User: The target is an anti-sigma regulatory factor, a Ser/Thr protein kinase from Aquamicrobium. Which site does my 63-residue minibinder cover?

Target sequence: MTINAGLKQRFEVEPLLDSIAIIQTAIDRAAAGVLDKRRLFQLNMAVEELMTNVVRHSGTSAAVEVLIQQQPDAFHVELADQGPPFDPFSQAPKPALEAGLEERPIGGLGVHLVQKMLDKVEYRREGGRNLVTLTMNLHGSEHQA

Starting binder: DDYDLLREYFTPEELRRFGIRDGAIGRLSAAQLEERIREVEARKTPAGDFMASFLRVRLRSLR

Here is the predicted structure of the unmutated complex.
Amino acid sequence: MTINAGLKQRFEVEPLLDSIAIIQTAIDRAAAGVLDKRRLFQLNMAVEELMTNVVRHSGTSAAVEVLIQQQPDAFHVELADQGPPFDPFSQAPKPALEAGLEERPIGGLGVHLVQKMLDKVEYRREGGRNLVTLTMNLHGSEHQA
Amino acid sequence: DDYDLLREYFTPEELRRFGIRDGAIGRLSAAQLEERIREVEARKTPAGDFMASFLRVRLRSLR
């Protein structure tokens, strides 16, 4: 169990909005029978929001690398772009949630919801790339408490 | 069901303002989804932008 390599797919896409469908199709196929419909949708929502940010902030036509990996206890998607440093989570605006729904802060809601939709989200800057790893836990812990 | 999932993030009133009713998303064509995306984005609100992302994920699933 702990040494199971599981499914692993790696490919590149152009940093374009049209590439989002390619990534989501690959996720749908890789997650079939692994994630239920609700969690699959949440993962695809995260990809939608994060790739939109990559396209807007890329500044380059260099490819985005996608890694889809199933491990015994987790399903991962990693997006690696070659743009300038940009951590979408480090500058999360303070949502004005008590001000009412109509007055929510512009631009911050999508990123905030991505963090709530997934079990784990990690950003790092490595080798001239921005890497965002999206994680959905599978089956919970062995003792599930 | 797409509507039940939306209800985790939107109240029924918000969904009605976006023209989203129970069962309706599953019957929209790609062209209808595209038009609805333009409509909700035109509101220029964070809620509308998030709804547009939801609709885009649905739209892409039709391919």

Advisor: A largely helical surface, where the target's hydrophobic F41, M45, L113 and M117 lie among charged residues such as R38 and E48. The binder meets it with helices 1, 2 and 4. Every structure and outcome here is predicted, and none is measured.

User: With the starting design as the baseline, how does I20L+R36A compare in affinity?

Advisor: It is predicted to fall short. Neither the binder's loop residue I20 nor R36 in helix 3 steadily touches the target, and the candidate cannot be placed reliably, so contacts don't explain the loss.

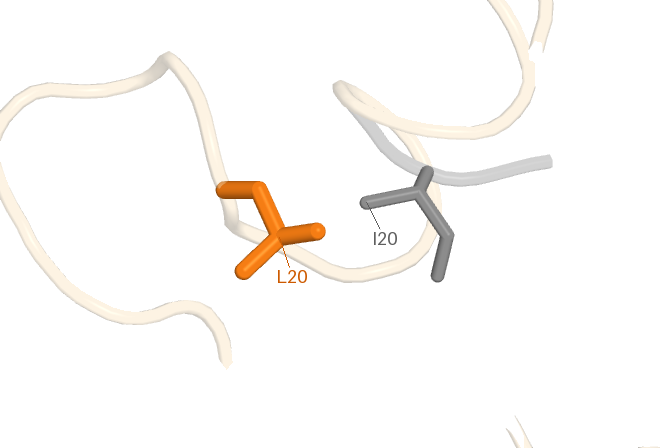
Binder substitution I20L overlaid on the earlier pose, with the old side chain gray and the new orange; target residues, blue in close-ups, are too distant to appear. Dashes in these pictures mark polar contacts in a single prediction; only those that persist from model to model count as bonds in the text.

User: What does S53E+R60W do to binding?

Advisor: Predicted binding becomes much weaker. In binder helix 4, S53 hydrogen-bonds to target E49 and R60 forms a salt bridge with target E48. The new pose is uncertain, but adding negative charge and removing positive charge probably suits this acidic patch poorly.

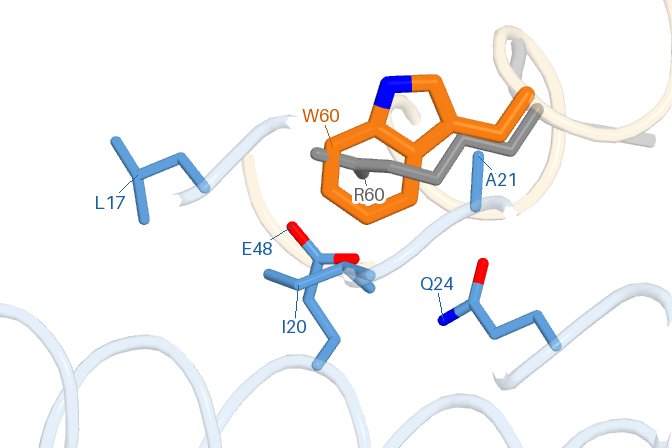
R60W overlaid on the earlier pose, beside target I20, A21, Q24 and E48.

User: What is the expected effect of T11V+F54I?

Advisor: It is expected to diminish binding greatly. The binder's loop residue T11 has no steady contact, while F54 in helix 4 rests against target F41 and M45. Isoleucine may fill that space poorly, though no dependable pose shows it.

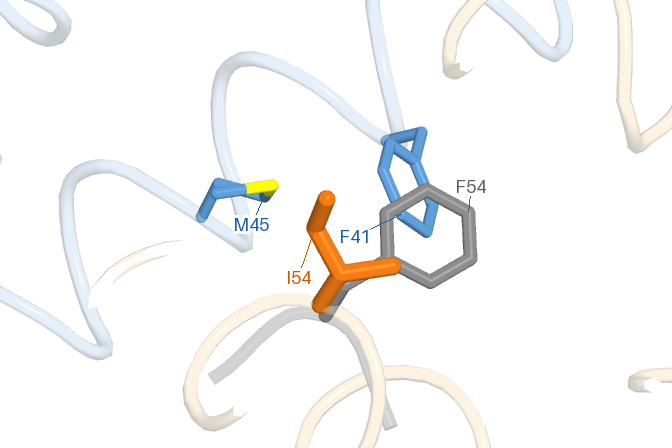
F54I with target F41 and M45.

User: Does T11D+F54I weaken or strengthen the grip?

Advisor: It weakens the modelled grip, less severely, again without a clear pose. Losing the F54 ring is the shared suspect, although the difference suggests binder position 11 also matters.

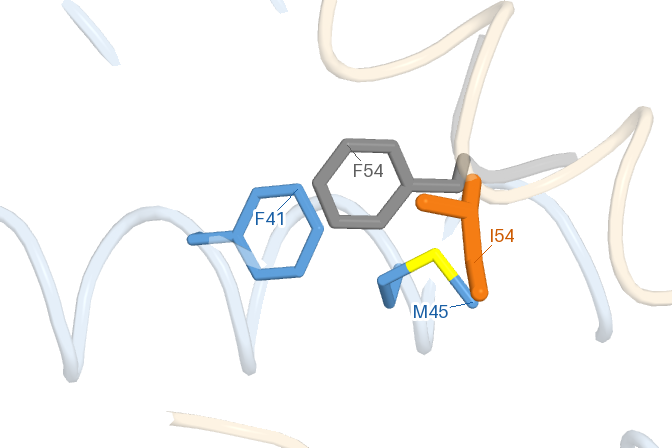
F54I in this candidate, beside target F41 and M45.

User: Does binding get worse or better with E8D+R56M?

Advisor: Most likely neither, by prediction, so the baseline stays. In binder helix 1, the shorter D8 keeps the salt bridge to target R38. In helix 4, M56 lies against target E48 as arginine does, suggesting that this charge is dispensable.

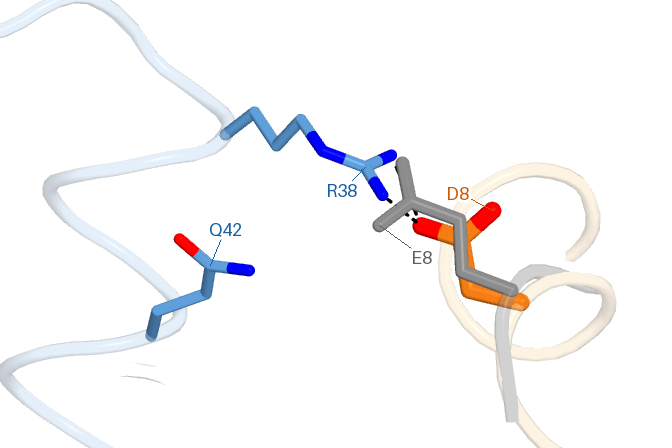
E8D with target R38 and Q42.

User: Would Y9I make the complex more or less stable?

Advisor: About equally stable, as computed, so it isn't kept. This helix 1 position trades target M117 for L109, L113 and a backbone hydrogen bond to R104. Binder R60 gains a salt bridge to target D28 while binder E8 loses its own, so gains and losses may cancel.

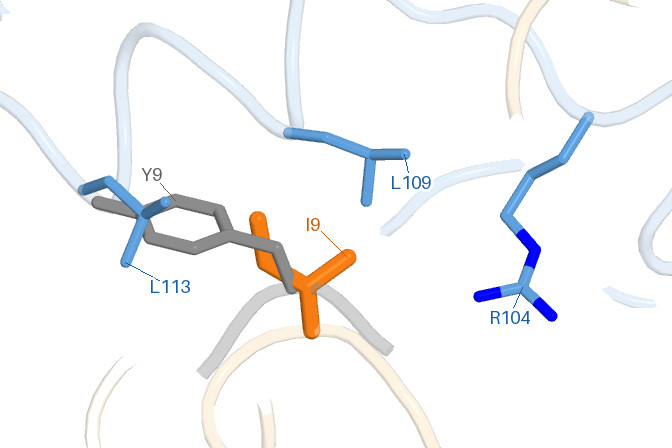
Y9I with target R104, L109 and L113, the old binder overlaid on the new pose.

User: How does F54A+V57A compare with the baseline?

Advisor: Its predicted affinity falls far short, and its placement is unresolved. Both helix 4 residues cover target F41 and M45, with V57 also reaching N44 and E48. Alanines probably leave this patch underfilled, though their separate effects are unknown.

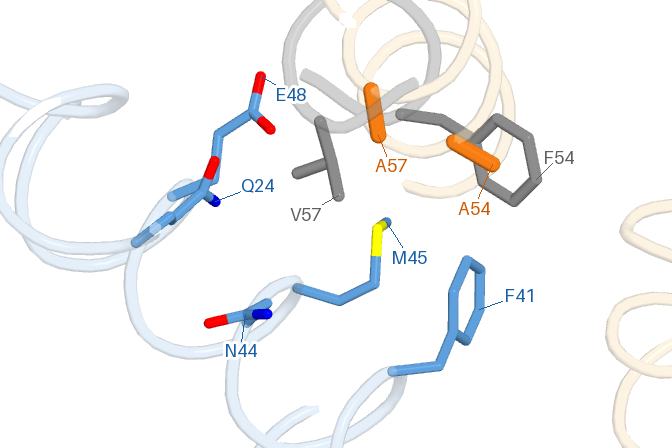
F54A+V57A with target F41, N44, M45 and E48.

User: What consequence does V57H have?

Advisor: Modelled binding becomes much weaker, with no trustworthy pose. Valine fits among target F41, N44, M45 and E48, where histidine is plausibly too large and polar.

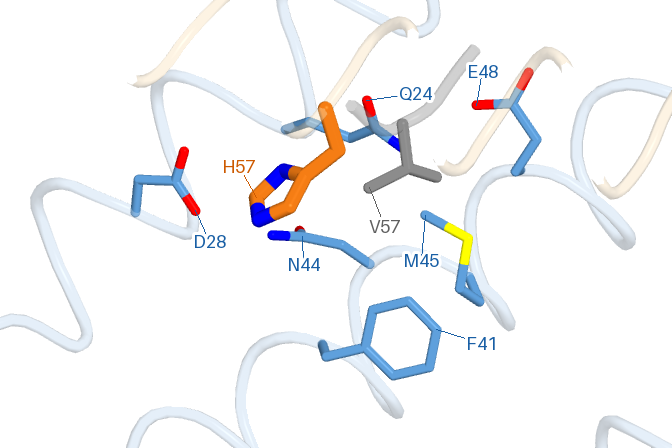
V57H with target F41, N44, M45 and E48.

User: What should I expect from Y9I+R60V?

Advisor: Expect greatly diminished binding. Y9I alone is neutral, which points to R60V or the combination. The geometry is uncertain, but valine cannot replace arginine's salt bridge to target E48 and may not reach target I20 and A21.

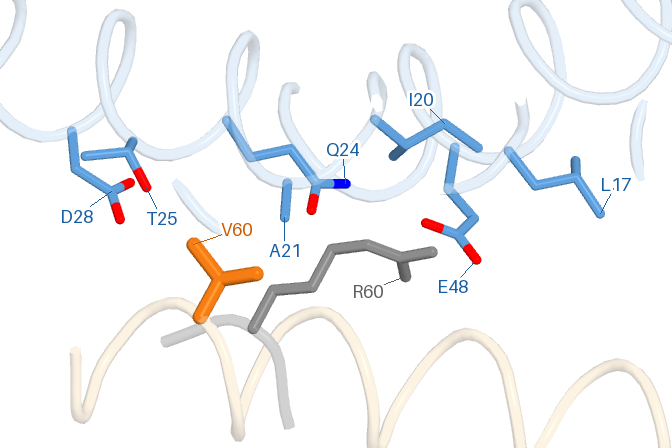
R60V with target I20, A21, Q24, D28 and E48.

User: Does D2Y weaken or strengthen the grip?

Advisor: It strengthens the predicted grip and becomes the baseline. The binder's loop residue D2 has no lasting contact, whereas tyrosine lies against target F41. Extra aromatic packing probably outweighs the lost contact between binder S53 and target M45.

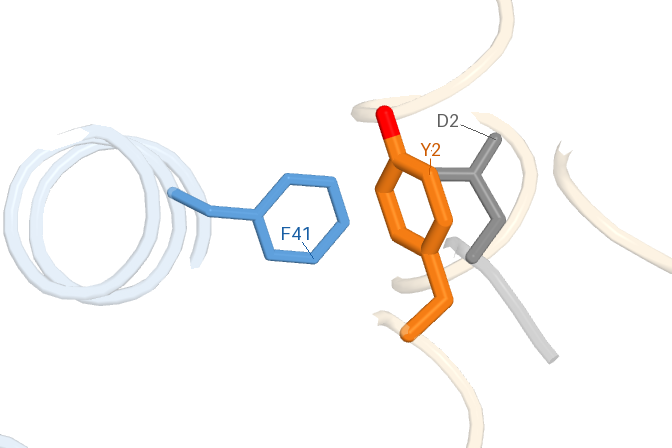
D2Y with target F41.

User: Is binding worse or better on adding V57L+R60T?

Advisor: Much worse, the prediction suggests, with no settled pose. Leucine may crowd valine's place beside target F41 and M45, while threonine gives up the salt bridge to target E48. This candidate cannot separate the two.

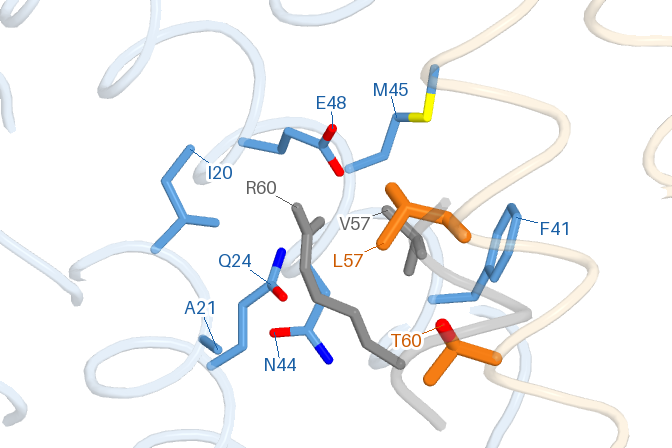
V57L+R60T with target I20, A21, F41, M45 and E48.

User: Would F54V+R58E leave the complex more or less stable?

Advisor: Less stable, as modelled. Binder V54 keeps target M45 but loses F41, which position 58 in helix 4 only grazes before and after. The binder shifts, and its E8 loses the salt bridge to target R38. Reduced cover of F41 may contribute.

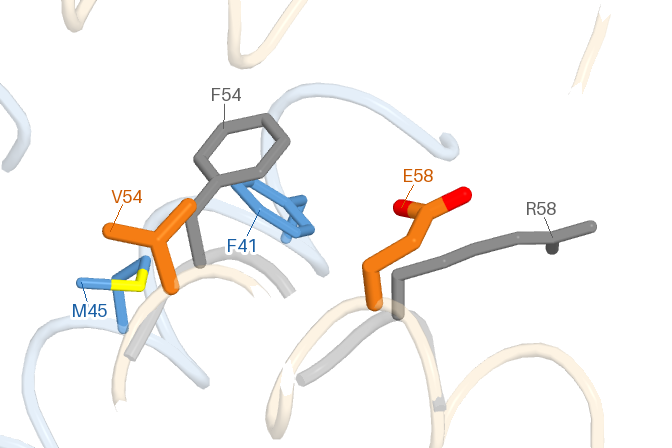
F54V+R58E with target F41 and M45.

User: How does R60T alone compare with the baseline?

Advisor: It falls short in predicted affinity. Threonine merely brushes target A21 and Q24, losing arginine's packing and salt bridge, so reach and charge both seem useful. The drop is smaller than with V57L+R60T, implying that leucine adds harm there.

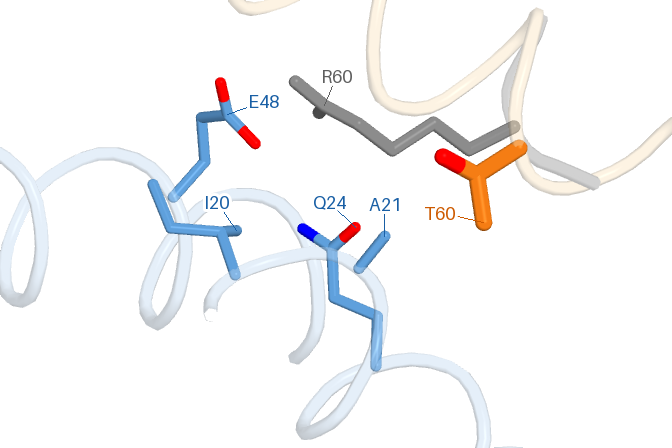
R60T with target I20, A21, Q24 and E48.

User: What does A47T+F54Y do to binding?

Advisor: Computed binding becomes much weaker, and the arrangement is unclear. In helix 4, A47 only skims target L109. Tyrosine's hydroxyl may be unwelcome against target F41 and M45, but threonine could also disturb the helix.

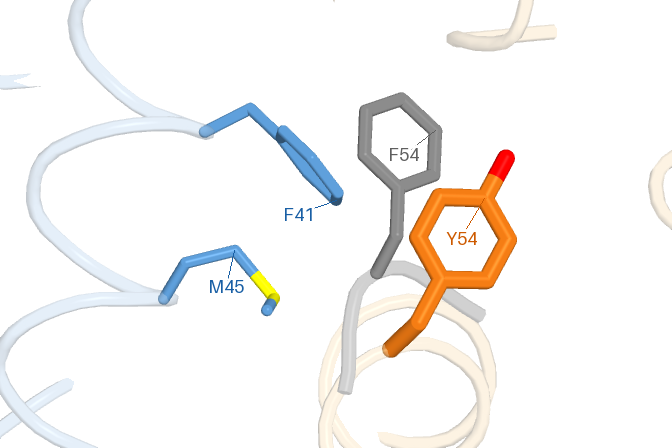
F54Y with target F41 and M45.

User: What is the expected effect of L5I?

Advisor: Essentially none is expected, so the baseline keeps leucine. Isoleucine in helix 1 still meets target F41 and adds R38, suggesting either hydrophobic shape serves.

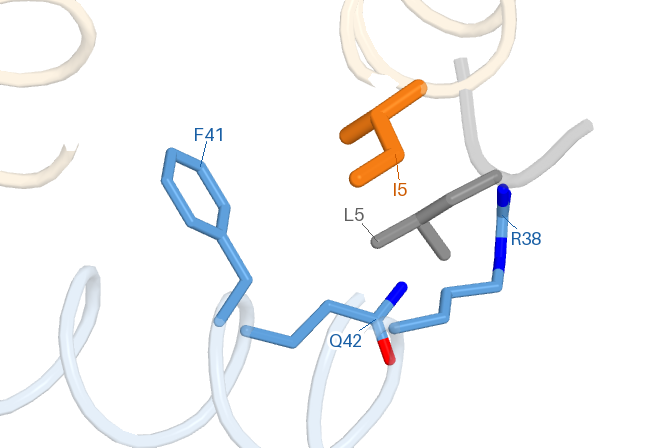
L5I with target R38, F41 and Q42.

User: Does L15R weaken or strengthen the grip?

Advisor: It sharply weakens the predicted grip, leaving no reliable pose. L15 in binder helix 2 has no steady target contact to explain this. A charge there might disrupt the binder's own fold.

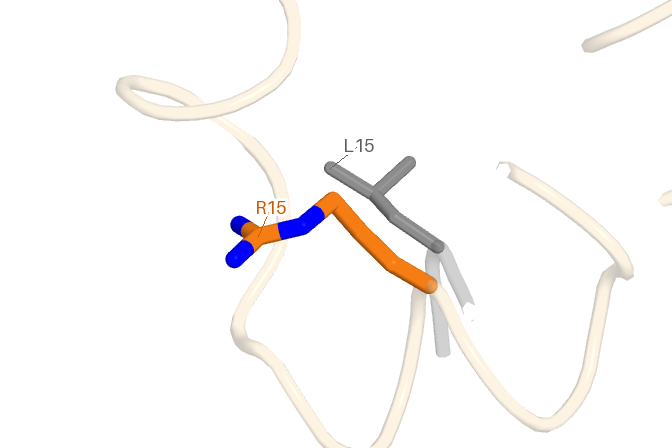
L15R overlaid on the earlier pose, with no target residue near enough to draw.

User: Does binding get worse or better with K44G?

Advisor: Most likely neither, as modelled, and it isn't kept. This binder loop position has no stable contact either way. New contacts elsewhere, including binder F10 with target L101, bring no evident benefit.

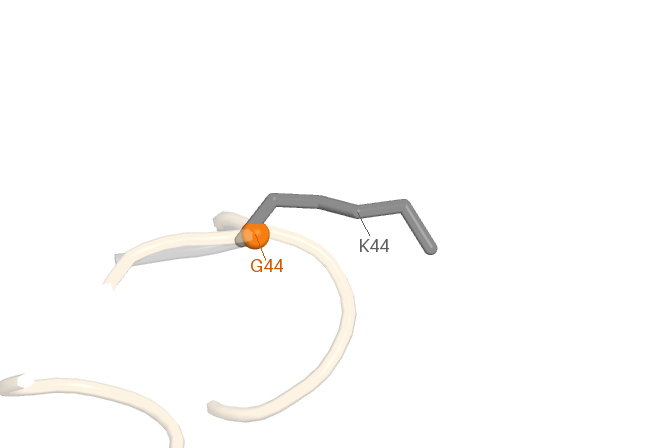
K44G, the old binder overlaid on the new pose, with no target residue near enough to draw.

User: Would Y9L+R58Y make the complex more or less stable?

Advisor: Much more stable, by prediction, and it becomes the baseline. Binder position 9 moves from target L113 and M117 to L109, H112 and L113, while Y58 settles against target F41, which arginine hardly reaches. Binder D4 gains a salt bridge to target R38, though the bridges from binder E8 to R38 and binder R60 to target E48 disappear. Better hydrophobic packing is a plausible cause, but neither substitution can be credited alone.

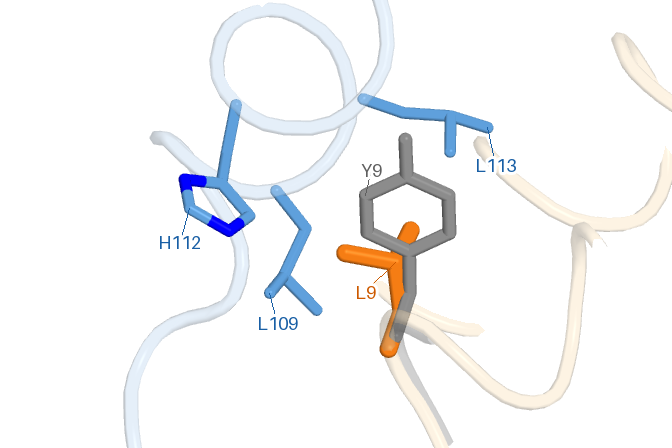
Y9L with target L109, H112 and L113, the old binder overlaid on the new pose.

User: Which design is best overall?

Advisor: The one carrying D2Y+Y9L+R58Y, predicted to bind far better than the start.

Final binder: DYYDLLRELFTPEELRRFGIRDGAIGRLSAAQLEERIREVEARKTPAGDFMASFLRVYLRSLR

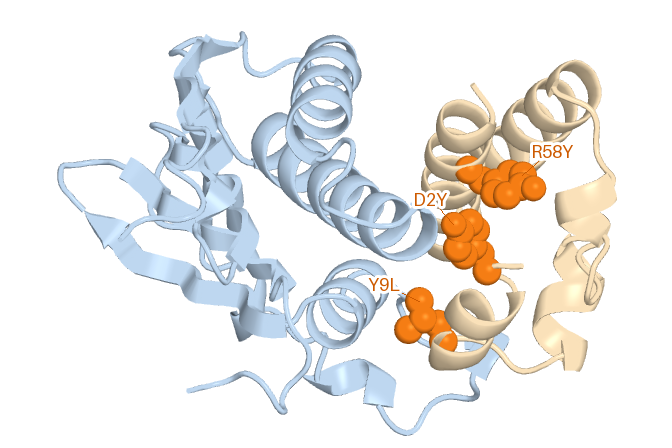
The whole final complex, target pale blue and binder pale orange, with side chains that differ from the start as orange spheres.

User: What does this target want from a binder?

Advisor: The predictions favor hydrophobic cover of target F41 and M45: phenylalanine at binder position 54 and compact valine at 57, with Y2, Y58 and leucine or isoleucine at 5 also surrounding F41. In the best design, binder L9 and F50 extend that cover to target L113.

Around this patch, they favor a long, positive side chain at binder position 60, where arginine ends up engaging target Q24 and D28. The binder's acidic D4 and E8 pair with target R38 and K116, respectively.

They argue against histidine at 57, threonine at 60 and arginine at 15, even though that last position makes no steady target contact. Every candidate replacing F54, V57 or R60 fares worse, often alongside a second substitution, so the predictions favor keeping all three and adding packing around them.